Designing an antibody Fv against galactoside O-acetyltransferase

Target, galactoside O-acetyltransferase from Bacillota: MHKIQRLVGKLILTIQYKFEEMAGVYNSSIVNNLAGNAFISGKVKLQYPEHIMIGSNSYVNGGQLIASPNAYIKIGKNCLISYNVHLRTDMHFYKDRKVLIREQGNKEADIIIGDDVWIGYGAQILGGVTLGDGCVIGAGAVVTKDVMPYEVVVGGGQ

Starting heavy and light chains, each numbered sequentially: VH: EVQLVESGGGLVQPGGSLRLSCAASGFTLSNTLMHWVRQAPGKGLEWVASIHAPSGYTSYADSVKGRFTISADTSKNTAYLQMNSLRAEDTAVYYCARASPDYGDLRSFAYLDYWGQGTLVTVSS VL: DIQMTQSPSSLSASVGDRVTITCRASQSDFLLTAAWYQQKPGKAPKLLIYSDDKLQSGVPSRFSGSRSGTDFTLTISSLQPEDFATYYCQQSRLIRPWTFGQGTKVELK

A model of the two together, with the target as the first chain:
């Protein structure tokens, strides 16, 4: 009984892995995959993929790439983007205390990522942020400001 | 009013050194990228070097790497270009220019919205 | 590094003419943007256009910029006497590397 359960479990995981690979091929095909050789994992949720651009040899392991109707996510070449990352170009306005937040409208701004950028596990990149070439975004960082080339941002924001 | 005033140009022999200064007023130098751009007599524009003082980021054209050093003194709101091992081809008007300081946005750093009037450097025997 | 090849090197035009100047980048790059500068003799360059097609404050609306792939274009819709000058394109890719075109001298015919 345990032998059979282990064999069935292995088969289930193998099938799930194959489905994830095929979903990754799909995800990589519906964005602007400029050199055709970047890979976006099937674990990644995409929104407005026509506004997502990714350069040669870049890889996104997991998380969310959330573009919007008037803003783009642009990812350069040779980037390593880890798991559970969140890139979002839009947010609600919230400062008018006389109006419900959902009724205040949305702010949209591009996210621009240069070449050879490493974005760590669970990092969040807000709309309007530009990441300079070769910068490193530490795991769990919340990036609200531009990051200079080769700068290292540690967790807890910049 | 934004102003950039270059100084320190002059005549120097090959192999010599000069230090250029760019005094900024009307804005805080640390809010943006500062640049040196040169123009040889009768020729076009050539970017030389850039600095972002708060982060320590610097960048140099290949033609000057190892010979020129860009620096800044934020307390004096002034950028500098130390030029060593000067060659005849370094003869030019040297302009100081700033990138747009709008919110430290790297995209606004892509263009030069104010320029000084330049200082002439002549490298001649 | 990305080179900018600017053409023509010079042109002759009359007041009222439409003038077009082109720069071509040596490589395709979606992070590349262009700026355009005007320079008169004995003066520092002046920014006209940034981010490919955006007009700098205080610049007349007869100046416009556009981009198609690796080709960047400056257009003067109706040339004025004060527009006789040398024009430079300049590329930037997230502040690195900086390259100017060779320049285009616009002269009175």
């Amino acid at each position: 009984m345990h032998k059979i359960q282990r064999l069935v479990g292995k088969l289930i995981l193998t099938i799930q892995y194959k489905f994830e690979e095929m979903a990754g091929v799909y995800n990589s095909s519906i964005v602007n995959n400029l050199a055709g050789n970047a890979f976006i994992s099937g674990k990644v949720k995409l929104q407005y993929p026509e506004h997502i651009m990714i350069g040669s040899n870049s890889y996104v392991n997991g998380g969310q790439l959330i573009a919007s109707p008037n803003a783009y996510i642009k990812i350069g070449k040779n980037c390593l983007i880890s798991y559970n990352v969140h890139l979002r170009t839009d947010m609600h306005f919230y400062k008018d205390r006389k109006v419900l937040i959902r009724e205040q409208g949305n702010k949209e701004a591009d996210i621009i990522i240069g070449d050879d950028v490493w974005i760590g596990y669970g990092a969040q990149i807000l709309g309007g942020v530009t990441l300079g070439d070769g910068c490193v975004i530490g795991a769990g960082a919340v990036v609200t400001k531009d990051v200079m080339p080769y700068e290292v941002v540690v967790g807890g924001g910049q | 009013e934004v102003q950039l005033v270059e100084s320190g140009g002059g005549l120097v022999q090959p192999g010599g050194s000069l230090r250029l200064s760019c005094a900024a007023s009307g804005f805080t130098l640390s809010n943006t990228l500062m640049h040196w751009v040169r123009q040889a007599p009768g020729k076009g524009l050539e970017w030389v070097a850039s600095i972002h003082a708060p982060s320590g980021y610097t960048s140099y054209a290949d033609s000057v790497k190892g010979r020129f050093t860009i620096s800044a003194d934020t307390s004096k709101n002034t950028a500098y270009l130390q030029m060593n091992s000067l060659r005849a081809e370094d003869t030019a008007v040297y302009y100081c220019a700033r990138a747009s300081p709008d919110y430290g946005d790297l995209r606004s750093f892509a263009y030069l919205d104010y320029w000084g009037q330049g200082t002439l450097v002549t490298v001649s025997s | 590094d990305i080179q900018m090849t600017q053409s023509p090197s010079s042109l002759s035009a009359s007041v009222g003419d439409r003038v077009t100047i082109t720069c071509r980048a040596s490589q395709s790059d979606f992070l590349l943007t262009a700026a355009w500068y005007q320079q008169k003799p004995g003066k520092a360059p002046k920014l006209l256009i940034y981010s490919d097609d955006k007009l700098q404050s205080g610049v007349p609306s007869r100046f416009s910029g556009s981009r198609s792939g690796t080709d960047f274009t400056l257009t003067i819709s109706s040339l004025q006497p004060e527009d006789f000058a040398t024009y430079y394109c300049q590329q930037s890719r997230l502040i690195r590397p900086w390259t100017f075109g060779q320049g285009t001298k616009v002269e009175l015919k």

All structures and changes in binding described here were predicted, not measured.

1. The first mutant combined heavy R107→K with light F30→Y and L94→R, and its predicted affinity was far lower. Originally, heavy R107 formed a salt bridge with target D110, light F30 packed against target L34, K74 and I75, and light L94 against target I112. The mutant could not be placed reliably, leaving the cause uncertain.

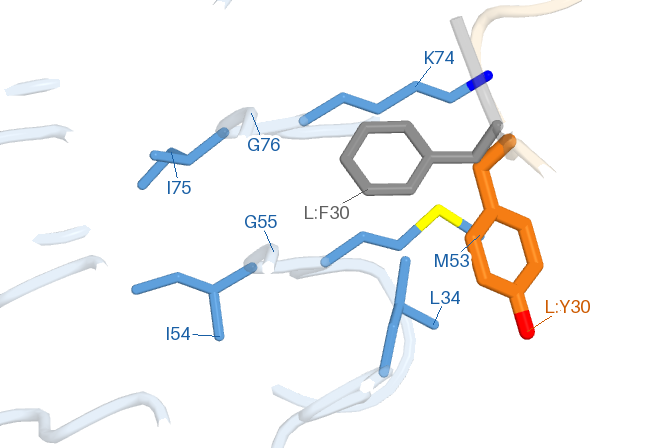
Light F30→Y, overlaid on the earlier pose near target L34, K74 and I75, with the old side chain gray, the new orange and target residues blue. Dashes in these pictures mark polar contacts in a single prediction; the description keeps to bonds found in a majority of the models.

2. Heavy F109→Y with light L31→T gave a much poorer predicted binder. Heavy F109 had grazed target M148, and light L31 had rested against target K74. Both edits added a hydroxyl, but no dependable pose emerged to explain the loss.

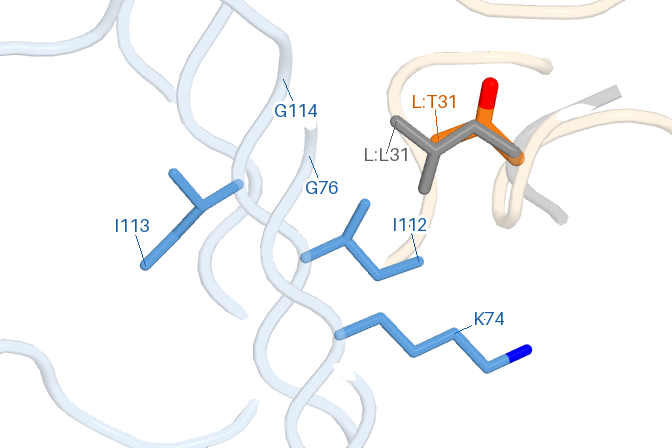
Light L31→T, overlaid on the earlier pose near target K74 and I112.

3. Heavy Y57→H with light R93→G was predicted to bind far more weakly. The tyrosine had covered target M148 and P149, while the arginine paired with target D115 and D133. Glycine cannot make those salt bridges, a plausible cost, although the mutant's placement was uncertain.

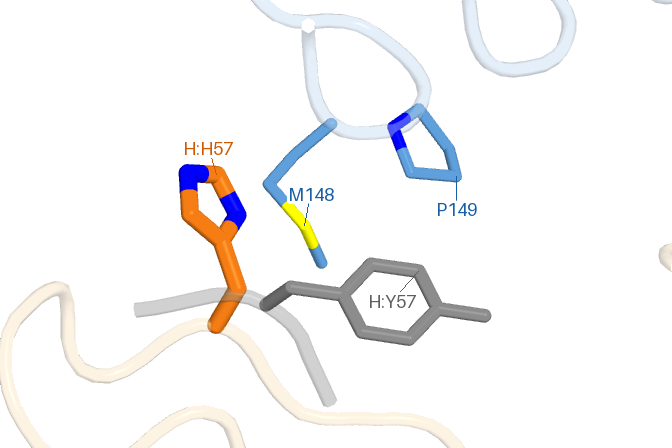
Heavy Y57→H, overlaid on the earlier pose beside target M148 and P149.

4. Heavy L106→S and R107→N, in CDR-H3, produced a predicted gain and became the working design. The leucine's packing on target T130, D146 and M148, its backbone hydrogen bond and the arginine's salt bridge all disappeared, and the smaller replacements only brushed the surface. However, the pose shifted: heavy F109 settled on target D146 and M148, light F30 reached target G55, and heavy D105 no longer lay near the like-charged target D146. This reseating probably outweighed the lost contacts.

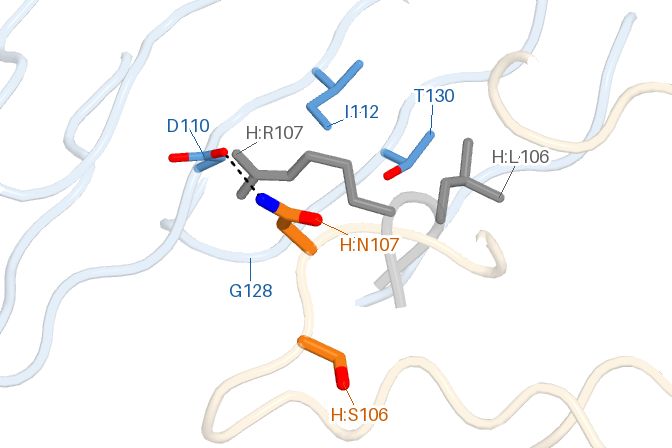
Heavy L106→S and R107→N near target D110, I112 and T130, with the old binder overlaid on the new pose.

5. With heavy L33→I and S55→R, predicted affinity fell sharply. Heavy L33 had skimmed target M148, and heavy S55 had packed against it. A long, charged arginine may fit poorly beside that methionine, but the pose was too uncertain to tell.

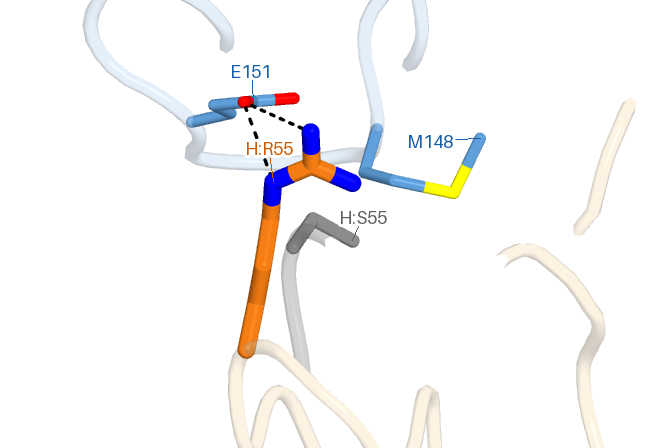
Heavy S55→R near target M148 and E151.

6. A mutant carrying heavy Y57→F and D105→N with light F30→E was expected to be a weaker binder. Heavy F57 preserved the packing on target M148 and P149, and heavy position 105 stayed peripheral. Light E30 kept target L34 and M53 but lost G55, K74 and I75, suggesting that a carboxylate was a poor substitute for a ring on this largely nonpolar patch.

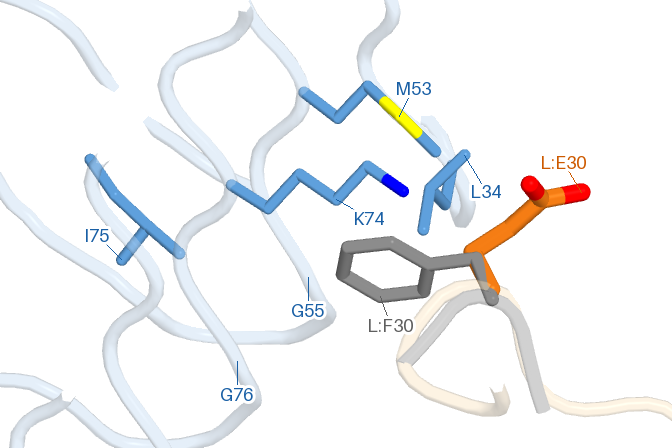
Light F30→E among target L34, M53, K74 and I75.

7. Heavy G104→D and S106→Y with light L94→M brought a large predicted loss. Heavy D104 gained a salt bridge to target K95 and a backbone hydrogen bond to target K107. Heavy Y106, like the serine, only grazed target G128, while light M94 added target G114 and G132 to the leucine's contacts. These additions did not explain the result; losing glycine's flexibility may have strained CDR-H3.

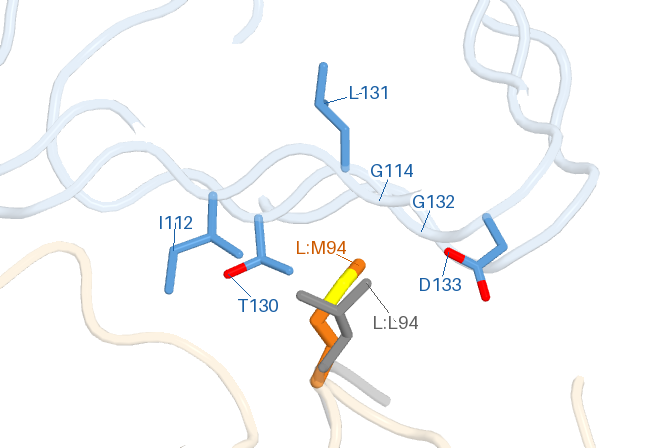
Light L94→M near target I112, G114, T130 and G132.

8. Heavy N107→L with light F30→Y was a poorer predicted binder. The leucine lost the asparagine's faint contact with target D110. The tyrosine hydrogen-bonded to the backbone of target I75 and G76 but gave up packing on G55 and I75. Burying a hydroxyl costs it contact with water, which the new bonds may not have repaid.

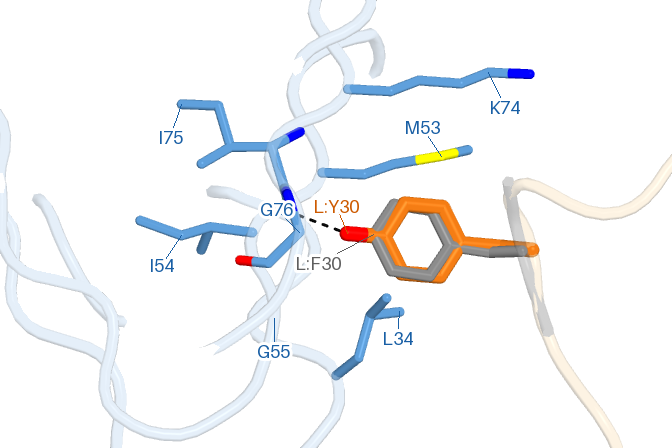
Light F30→Y near target L34, M53, I75 and G76.

9. Heavy L29→I and Y103→G with light I95→F were predicted to bind more tightly, and this mutant became the working design. Neither new heavy residue made steady target contact. Light F95, in CDR-L3, retained the isoleucine's packing on target M148 and P149 and extended it to T130 and G132. The broader ring was the likeliest contributor, although it was not tested alone.

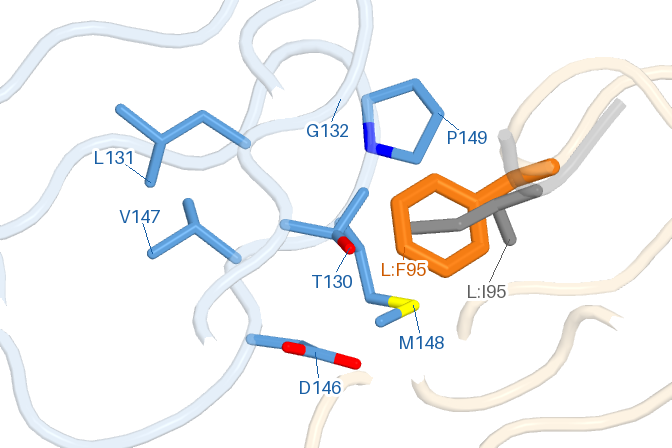
Light I95→F near target T130, G132, M148 and P149.

10. Heavy D105→K with S106→L lowered predicted affinity. The lysine formed a salt bridge with target D146 and a hydrogen bond to the backbone of target G128, and the restored leucine recovered its original contacts. But the pose shifted, pulling light F95 off target T130 and G132 and breaking the salt bridge from light R93 to target D133. CDR-H3 apparently gained its grip at the expense of CDR-L3.

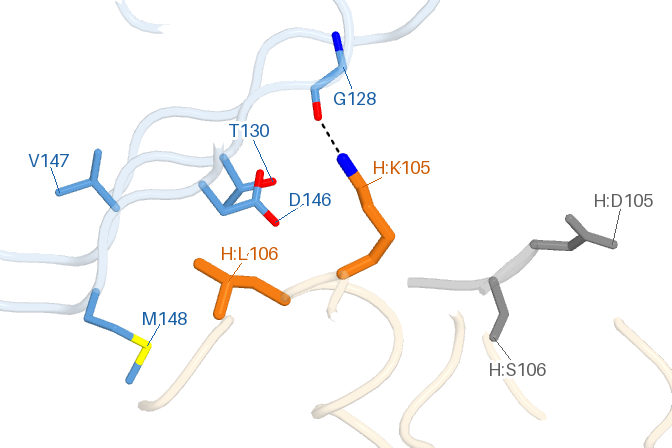
Heavy D105→K and S106→L near target G128, D146 and M148, with the old binder overlaid on the new pose.

11. Heavy F109→H with light L94→M left predicted affinity about the same, and neither edit was kept. The histidine lost the phenylalanine's packing on target D146 and M148, while the methionine extended from target I112 to G114 and T130. The effects may have cancelled, or both may have been small.

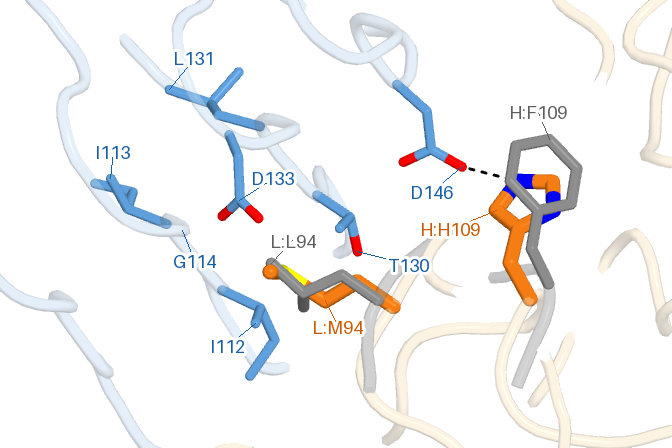
Heavy F109→H and light L94→M near target I112, T130 and D146.

12. Heavy D102→P with light K54→N made no appreciable difference to predicted binding, so the working design stood. Neither original residue had steady target contact; afterward, the proline just reached target D146 and the asparagine remained uninvolved.

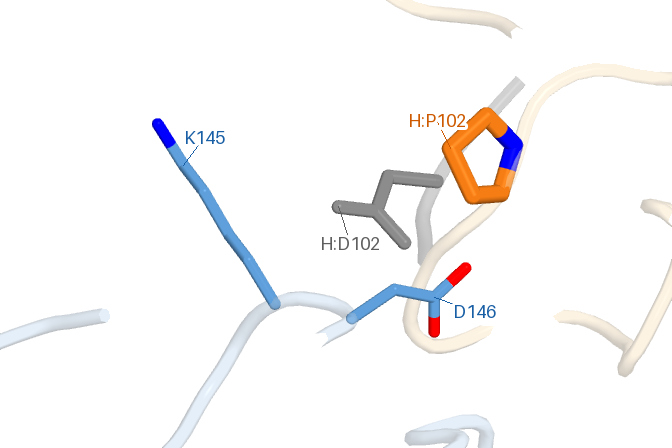
Heavy D102→P near target K145 and D146.

13. Heavy D102→P with D105→H raised predicted affinity, and both edits entered the working design. The proline made no steady contact. Heavy D105 had brushed target K107, E108 and A109, whereas the histidine brushed only A109. Since the proline had accompanied no gain in mutant 12, the histidine probably mattered, perhaps by removing negative charge near target E108. Yet mutants 6 and 10 had also removed that charge, so its removal did not guarantee a gain.

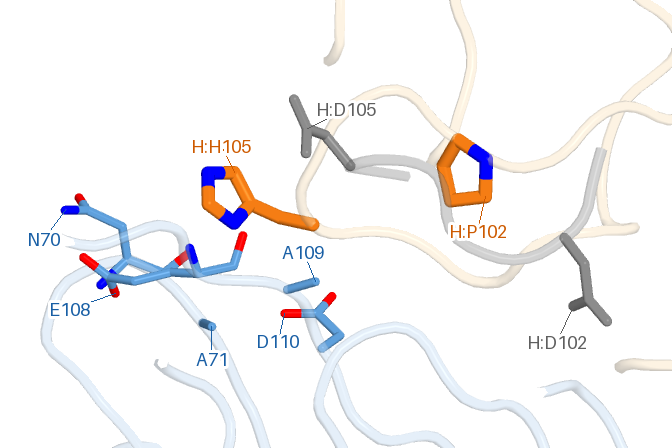
Heavy D102→P and D105→H near target E108, A109 and D110, with the old binder overlaid on the new pose.

14. Light F95→V with R96→S was expected to bind more weakly. The valine touched target D133, P149 and Y150 but left T130, G132 and M148, and the serine lost the arginine's salt bridges to target D115 and D133. New packing by heavy L33 and F109 apparently could not compensate.

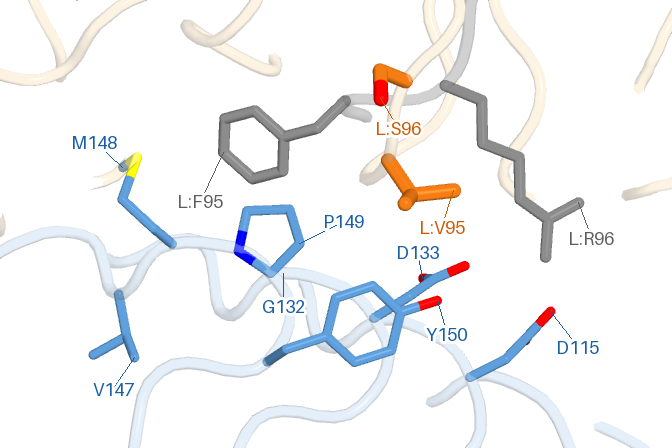
Light F95→V and R96→S near target D115, D133, M148 and P149.

15. Light L31→T with F95→L gave a far poorer predicted binder. The threonine contacted target I112 instead of K74, the leucine lost target G132 and P149, and light R96 lost its salt bridge to target D115. Light L31→T had also accompanied a large predicted loss in mutant 2, casting suspicion on it without isolating it.

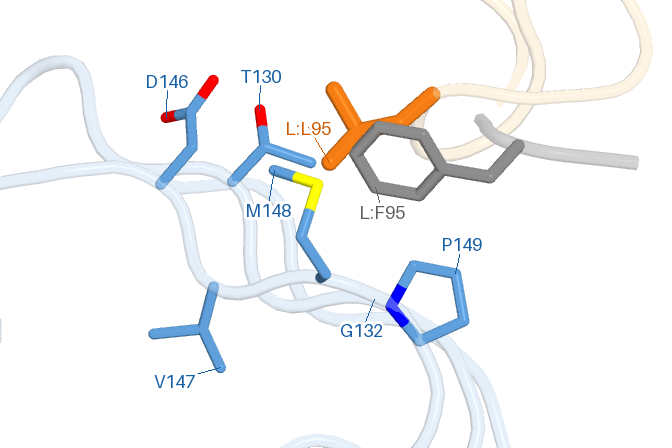
Light F95→L near target T130, G132, M148 and P149.

The best design was mutant 13, carrying heavy L29→I, D102→P, Y103→G, D105→H, L106→S and R107→N with light I95→F. Its interface was modelled with confidence, and its predicted affinity was far higher than at the start.

Final sequences: VH: EVQLVESGGGLVQPGGSLRLSCAASGFTISNTLMHWVRQAPGKGLEWVASIHAPSGYTSYADSVKGRFTISADTSKNTAYLQMNSLRAEDTAVYYCARASPPGGHSNSFAYLDYWGQGTLVTVSS VL: DIQMTQSPSSLSASVGDRVTITCRASQSDFLLTAAWYQQKPGKAPKLLIYSDDKLQSGVPSRFSGSRSGTDFTLTISSLQPEDFATYYCQQSRLFRPWTFGQGTKVELK

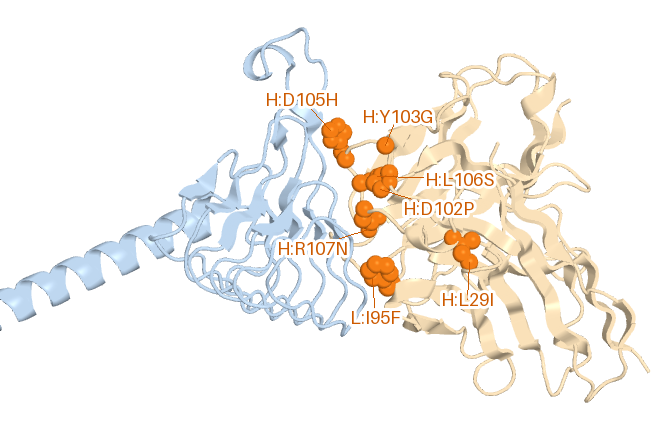
The final complex, with the target pale blue, the binder pale orange and side chains that differ from the start as orange spheres.

Although edits were always tested in groups, the predictions favored a consistent arrangement. Phenylalanine at light 30 covered the target patch around L34, M53 and I75, and leucines at light 31 and 94 rested on target K74 and I112. Aromatic rings at light 95 and heavy 52, 57 and 109 surrounded target M148, though heavy 109 appeared more tolerant of change. Arginines at light 93 and 96 paired with target D115 and D133. In CDR-H3, the preference was for histidine at heavy 105 and small polar residues at 106 and 107. The changes to avoid, on these predictions, were polar groups at light 30 or 31, smaller side chains at light 95, loss of either arginine, and extra CDR-H3 contacts that displaced the light chain.